User: This nanobody covers a mostly helical surface on a DUF1488 domain-containing protein from Ferrimonas. What is that surface like?

Target: MNQQILFNDLLDIKWQQGTVAFSAQWGGSSVLCLIGIDQLAKRSGQTIGNAEQAGVVFEQLRFELEEEAEILIEDEAFDAQGRIWLGHPAC

Starting nanobody: QVQLQESGGGLVQAGGSLRLSCAASGRTSRISTMGWFRQAPGKEREFVAAVVWSSGTTYYADSVKGRFTISRDNAKNTVFLQMNSLKPEDTAVYYCAGKLVSSDNLSAGWFLYWGKGTQVTVSS

A model of the two together, with the target as the first chain:
């Protein structure tokens, strides 16, 4: 089961922080993945005005976002806290 | 980690030509698409051209179609932008960019890797 990456469907949308988090299992370890809500807007070309809209846009892009996260996990492109950021980190 | 380095920018008279190069190094095997964006002073960065690495499929912004040609050299991980019939409106910093996901969405947000840019100035 080494190197198999499995995403769950749960989103943690933190509107005040401007992030959407989702997670994967990689070799028995949990990996937290994050994307800025401004990055979702940029990637989709849509305006995002609340957390519900952020979730809708994330779902429209989910397969591509998970593909990108998978590649980054395989390349071990973790930040200092062991997380994967899609695009430019919010901070 | 991927590093992108542009070269070939400069000053050229309207109607002239320039050829930009972008050399990719590092973990380049995962890059699905290479592209060029440009940014004029006070404007948003805008898409110019892209090439899908595996298929050679190309995309162009309407403003450059017929004048610019994007091409690749897979053996050297290098992408070129041939710019012909240059206009003063083409004046900008040109950025090479790379994305991982193979979708046809070419908005700048999907491009994760960026060069530092090369200046192109077209005088009238």
């Amino acid at each position: 089961m080494n190197q198999q990456i499995l995403f769950n469907d749960l989103l943690d949308i933190k509107w005040q922080q401007g992030t959407v988090a989702f997670s994967a299992q990689w070799g028995g370890s949990s990996v937290l993945c994050l994307i800025g809500i401004d990055q979702l807007a940029k990637r989709s070309g849509q305006t995002i005005g609340n957390a519900e809209q952020a979730g809708v846009v994330f779902e429209q892009l989910r397969f591509e976002l998970e593909e990108e996260a998978e590649i980054l996990i395989e390349d071990e492109a973790f930040d200092a806290q062991g997380r994967i950021w899609l695009g430019h980190p919010a901070c | 980690q991927v590093q992108l380095q542009e070269s070939g920018g400069g000053l050229v008279q309207a109607g002239g030509s320039l050829r930009l190069s972008c050399a990719a190094s590092g973990r380049t095997s995962r890059i699905s698409t290479m592209g060029w964006f440009r940014q004029a002073p006070g404007k948003e960065r805008e898409f110019v051209a892209a090439v899908v690495w595996s298929s050679g499929t190309t995309y162009y912004a309407d403003s450059v179609k017929g004048r610019f040609t994007i091409s690749r050299d897979n053996a050297k991980n290098t992408v070129f932008l041939q710019m012909n019939s240059l206009k003063p409106e083409d004046t900008a910093v040109y950025y090479c960019a790379g994305k991982l996901v193979s979708s046809d969405n070419l908005s700048a947000g999907w491009f994760l890797y960026w060069g530092k840019g090369t200046q192109v100035t077209v005088s009238s």

Expert: It mixes charged and nonpolar side chains. The target's Arg43 sits on one helical stretch, while another carries Leu61, Leu65, Ile71 and Leu72 among the acidic Glu64, Glu67, Glu68, Glu74 and Asp75. The nanobody meets them with CDR3 and CDR1. Numbering is sequential along each chain, with no antibody scheme. All structures and shifts in binding here are computed, and no measurement confirms them.

User: The first round changes the binder with L100V. Leu100, in CDR3, rests against the target's Ile71 and Leu72. What happens?

Expert: The variant ranks far lower than the start, and no reliable bound arrangement emerges. Valine is also nonpolar, but it is shorter and branches near the backbone, so it probably cannot reach that patch as leucine does.

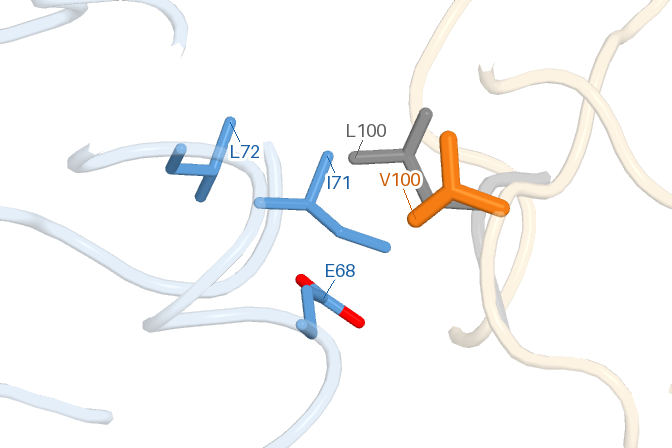
L100V near Glu68, Ile71 and Leu72, with the old side chain gray, the new one orange and target residues blue. The close-ups each come from a single predicted structure, whose polar contacts are dashed; the description keeps to bonds found in a majority of the models.

User: What about W110D? Trp110, in CDR3, lies against the target's Arg43, Leu61, Glu64 and Leu65 and hydrogen-bonds to the Arg43 backbone.

Expert: Predicted affinity decreases sharply, and the binder's placement becomes uncertain. Aspartate gives up the broad ring that covers both leucines and likely puts a negative charge near Glu64.

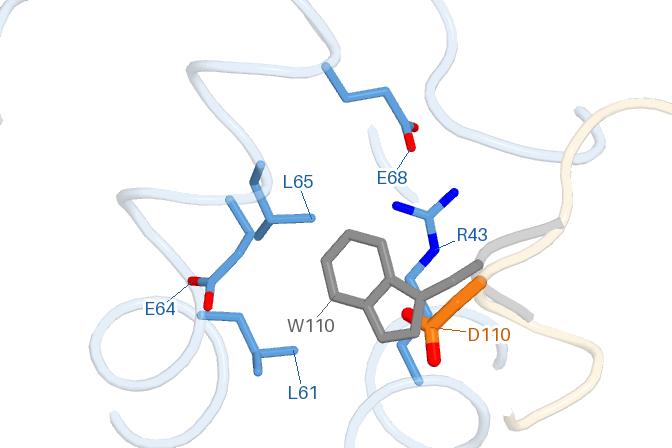
W110D, laid onto the earlier design's pose, with target Arg43, Leu61, Glu64 and Leu65.

User: Next is G109S in CDR3, where glycine makes a backbone hydrogen bond to the target's Arg43.

Expert: This ranks higher and becomes the current lead. Ser109 keeps that bond and adds contact with the target's Lys42 and Arg43, apparently filling space that glycine leaves empty. Elsewhere, the binder's Ser102 gains a backbone hydrogen bond to Glu67 and its Leu112 reaches Gly87, while its Ser107 loses a bond to the Arg43 backbone.

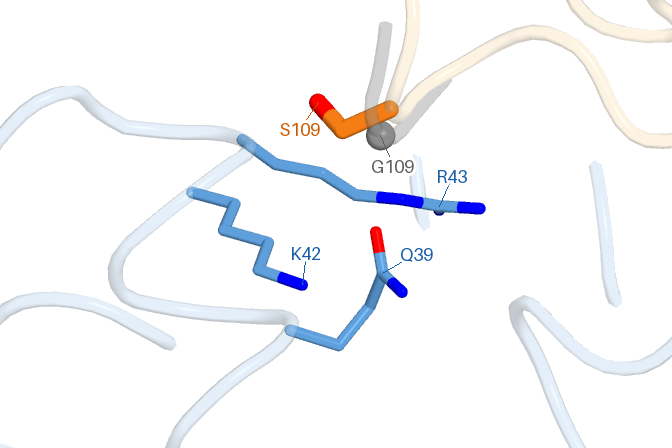
G109S beside the target's Gln39, Lys42 and Arg43.

User: How does S102V fare? This CDR3 serine hydrogen-bonds to the target's Glu67 through both backbone and side chain.

Expert: It ranks lower than the current lead. Val102 has no lasting target contact, and the binder's neighboring Ser103 slips off Glu64. The bulkier, branched side chain may keep the loop from settling against the helix.

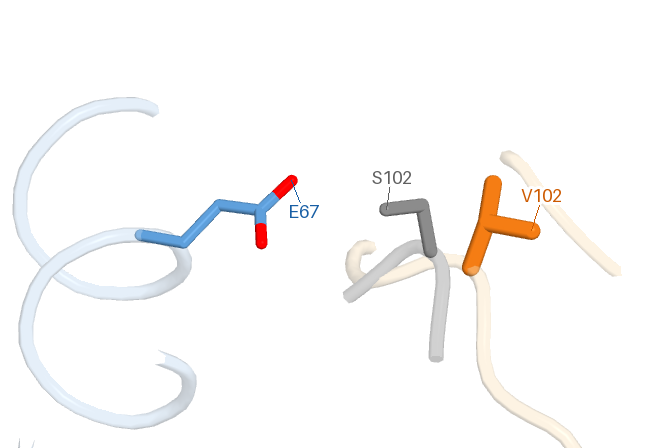
S102V next to the target's Glu67.

User: In CDR1, Arg30 touches the target's Ile71 and forms salt bridges with Glu74 and Asp75. What does R30Q do?

Expert: Predicted affinity decreases. Gln30 still meets Ile71, but both salt bridges disappear, and the neutral amide seems to supply nothing in their place.

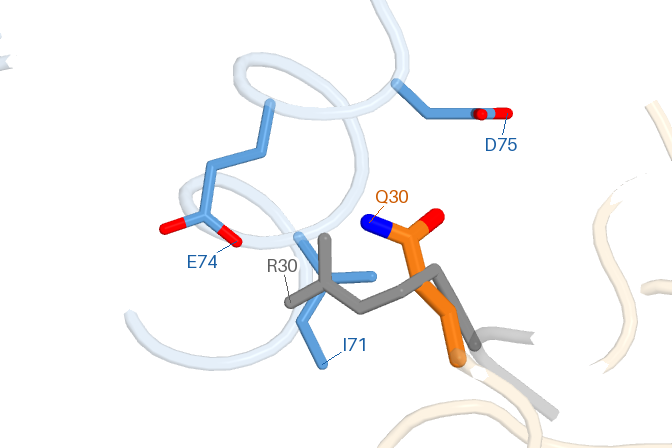
R30Q with the target's Ile71, Glu74 and Asp75.

User: And Y113F? Tyr113, in CDR3, only grazes the target's Leu72.

Expert: The design ranks lower. Phe113 makes no persistent contact, and the binder's Ser102 loses its side-chain bond to Glu67. Removing the tyrosine hydroxyl could shift the loop, but such a marginal contact explains little.

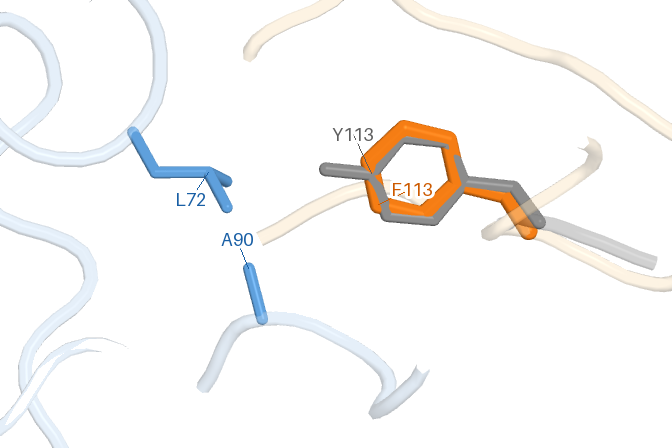
Y113F near the target's Leu72 and Ala90.

User: The next round is S103N, at a CDR3 serine that leans on the target's Glu64.

Expert: Predicted affinity increases, and the change joins G109S in the current lead. Asn103 keeps the contact and adds a hydrogen bond to Glu64, probably because its longer amide reaches the carboxylate more easily. The gain comes even though the binder's Arg30 loses its salt bridge to Asp75.

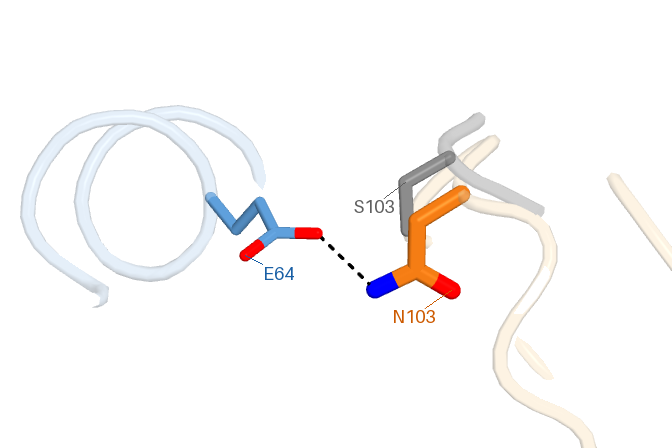
S103N beside the target's Glu64.

User: What comes of W110N, replacing the tryptophan that spans the target's Arg43, Leu61, Glu64 and Leu65?

Expert: It ranks far lower, with no dependable model of the complex. Asparagine is neutral and can donate a hydrogen bond, so charge alone is unlikely to explain the aspartate result. Both lack the large ring.

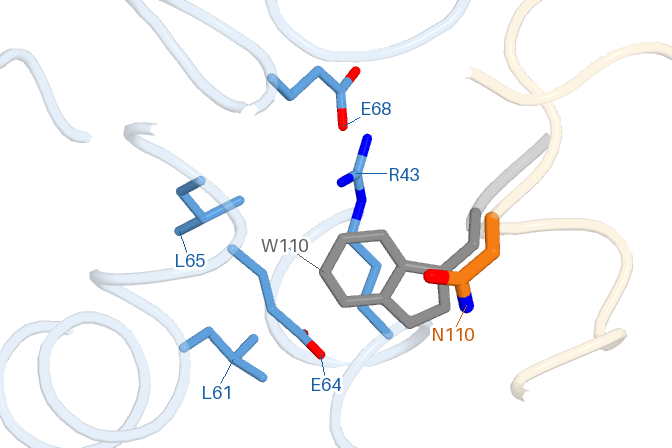
W110N with the target's Arg43, Leu61, Glu64 and Leu65.

User: Then V101K. Val101, in CDR3, sits against the target's Glu64, Glu67 and Glu68.

Expert: There is a large decrease in predicted affinity, and the binder finds no convincing position. Although lysine complements these acids in charge, valine probably fits closely against their carbon stems, where a long, charged side chain lacks room.

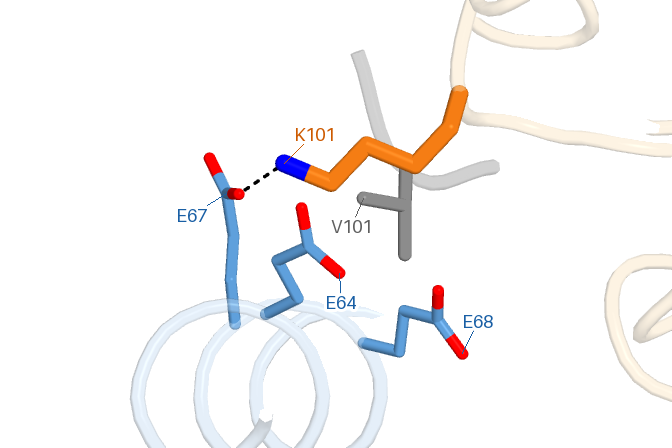
V101K among the target's Glu64, Glu67 and Glu68.

User: How about W110V, at the tryptophan that covers the target's Leu61 and Leu65 and bonds to the Arg43 backbone?

Expert: This ranks far below the current lead, again without a trustworthy bound structure. Nonpolar character is apparently not enough. All three replacements are much smaller than tryptophan, which suggests that the site needs the ring's breadth, perhaps along with its hydrogen bond.

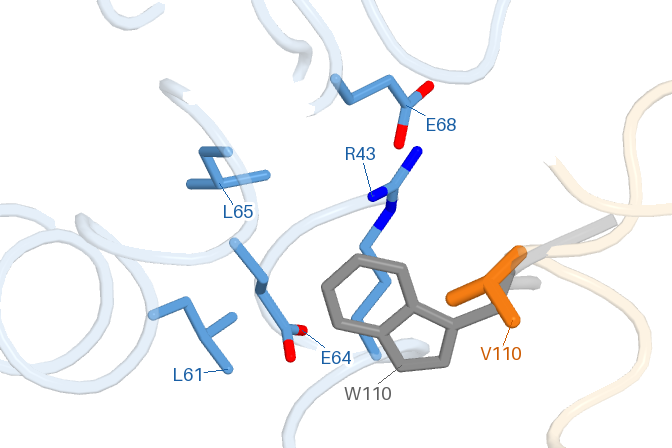
W110V with the target's Arg43, Leu61, Glu64 and Leu65.

User: Now R30I. In the current lead, Arg30 contacts the target's Ile71 and pairs with Glu74.

Expert: Predicted affinity is essentially unchanged, so arginine stays. Ile30 lies against Ile71 and Asp75, and that packing may offset the lost salt bridge in a way glutamine does not. The comparison is imperfect, since glutamine replaces an arginine with two bridges.

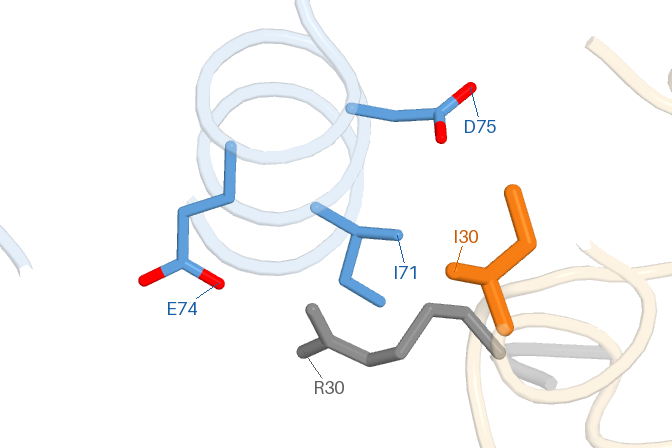
R30I with the target's Ile71, Glu74 and Asp75.

User: What does N105R do? Asn105, in CDR3, now just brushes the target's Arg43.

Expert: It ranks higher and is carried forward with G109S and S103N as the current lead. Arg105 lies along the target's Glu64 and forms a salt bridge with it, while the binder's Asn103 gives up its packing there. Arginine's reach and charge likely turn a marginal position into a useful one.

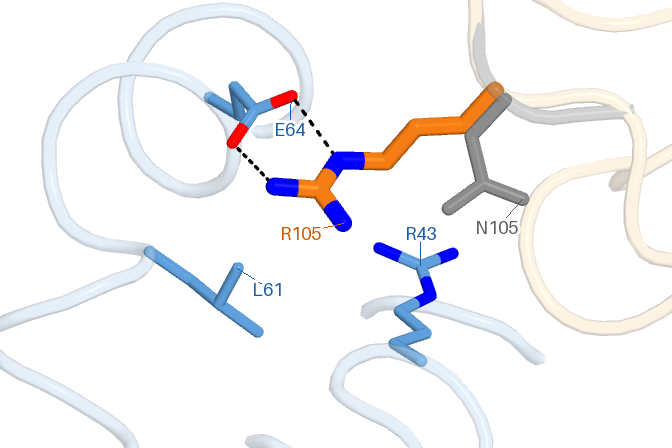
N105R near the target's Arg43, Leu61 and Glu64.

User: Next comes R27S in CDR1, where arginine rests on the target's Asp75 and forms a salt bridge with it.

Expert: The ranking holds about level, and the change is not kept. Ser27 hardly reaches Asp75, and the binder's Ser109 drops a hydrogen bond to the Arg43 backbone. The salt bridge may be worth little because water competes for it at the rim of the interface.

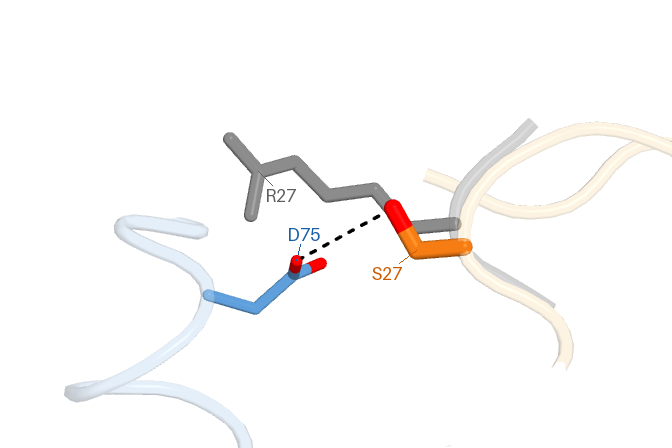
R27S beside the target's Asp75.

User: And A108P, at a CDR3 alanine with no regular target contact?

Expert: Predicted affinity stays about the same, so alanine remains. Pro108 also stays off the target. The binder's Gln1 picks up Ala90, its Ser102 regains a side-chain bond to Glu67, and its Leu112 trades Glu68 for His88. The loop seems to accept proline without net benefit.

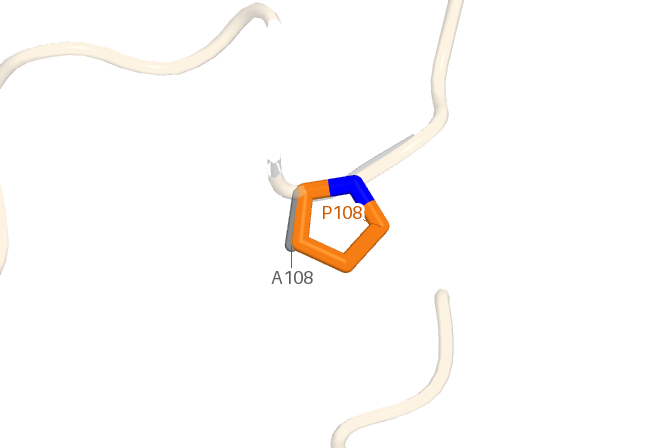
A108P, with no target residue close enough to draw.

User: What about R105D? Arg105 lies along the target's Glu64 and pairs with its charge.

Expert: Predicted affinity decreases. Asp105 only skims Arg43, and the binder's Ser109 and Trp110 lose hydrogen bonds to that residue's backbone. New contacts from its Ser102 to Glu67 and its Asn103 to Glu64 do not compensate. With arginine favored over both asparagine and aspartate, this position appears to suit a long, positive side chain.

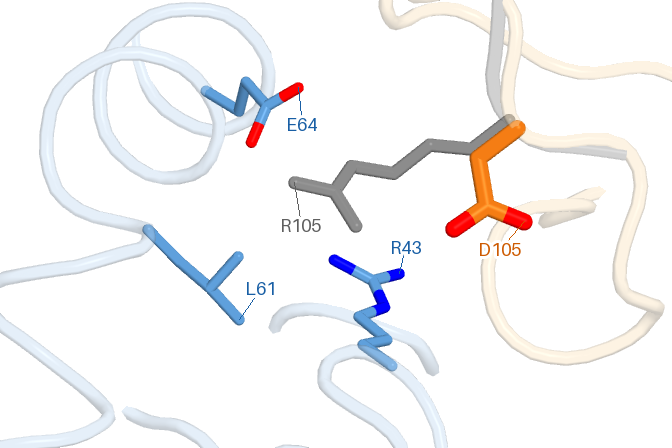
R105D near the target's Arg43, Leu61 and Glu64.

User: This round applies Y113F to the current lead, where Tyr113 lightly touches the target's Leu72 and Pro89.

Expert: It ranks about the same, and tyrosine is retained. Phe113 again has no stable contact. The same change ranks lower in the earlier design, so any value in the hydroxyl seems to depend on the surrounding loop.

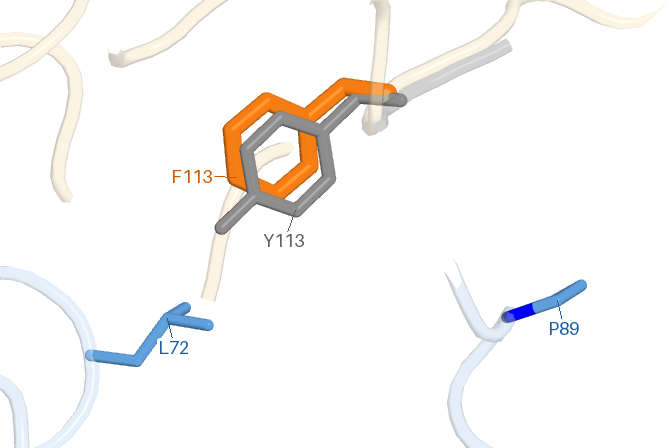
Y113F near the target's Leu72 and Pro89.

User: How does S102A do? Ser102 now bonds to the target's Glu67 through its backbone alone.

Expert: There is no clear shift in predicted affinity, and serine stays. Ala102 preserves the backbone bond, which valine loses. A small side chain therefore seems more important here than a hydroxyl.

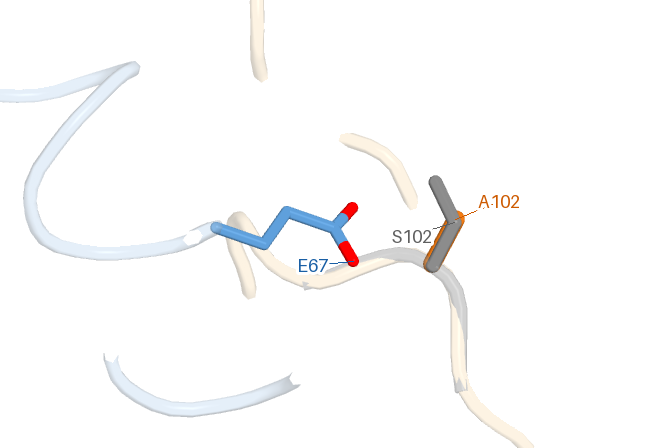
S102A next to the target's Glu67.

User: And F111Y? Phe111, in CDR3, makes no sustained contact with the target.

Expert: It ranks roughly even with the current lead and is not adopted. Tyr111 does not engage the target either, so the added hydroxyl presumably finds no partner there.

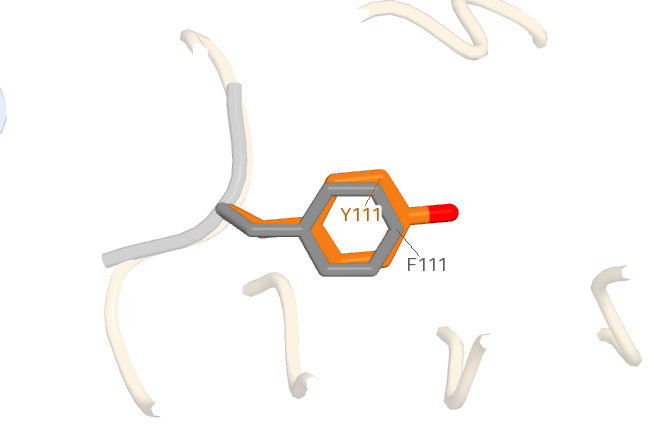
F111Y, with no target residue near enough to be shown.

User: Which design is best overall, and what does this target want from a binder?

Expert: The best design carries S103N, N105R and G109S. It ranks far higher than the start, and its interface is confidently predicted.

Final nanobody: QVQLQESGGGLVQAGGSLRLSCAASGRTSRISTMGWFRQAPGKEREFVAAVVWSSGTTYYADSVKGRFTISRDNAKNTVFLQMNSLKPEDTAVYYCAGKLVSNDRLSASWFLYWGKGTQVTVSS

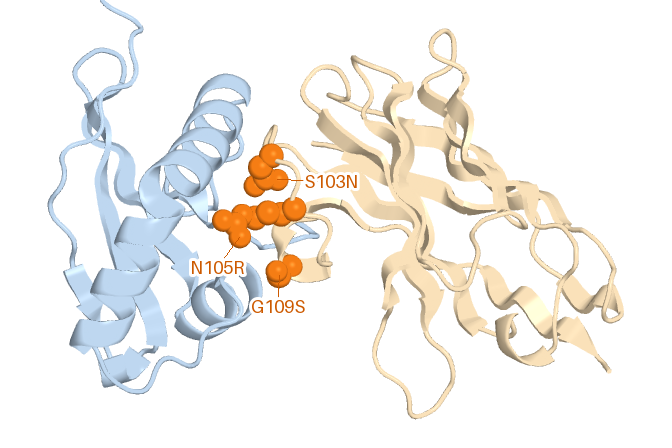
The whole final complex, with the target pale blue, the binder pale orange and side chains that differ from the start as orange spheres.

The predictions favor a CDR3 anchored by three closely fitting side chains: Trp110 across the target's Arg43, Leu61, Glu64 and Leu65, Leu100 on Ile71 and Leu72, and a compact Val101 among Glu64, Glu67 and Glu68. Every replacement tried at these binder positions ranks far lower.

Around that core, they favor a hydrogen-bonding asparagine at binder position 103 and a long, positive arginine at 105, both facing the target's Glu64. Serine at 109 fits against Lys42 and Arg43, and a small residue at 102 preserves the backbone bond to Glu67. The margins are more forgiving: position 30 accepts arginine or isoleucine, and the changes tried at 27, 108 and 111 make little difference.

The predictions argue against shrinking the binder's Leu100 or Trp110, and against valine at 102, glutamine at 30 or aspartate at 105. Acidic neighbors alone are no reason to add positive charge, since predicted affinity increases with arginine at 105 but decreases sharply with lysine at 101.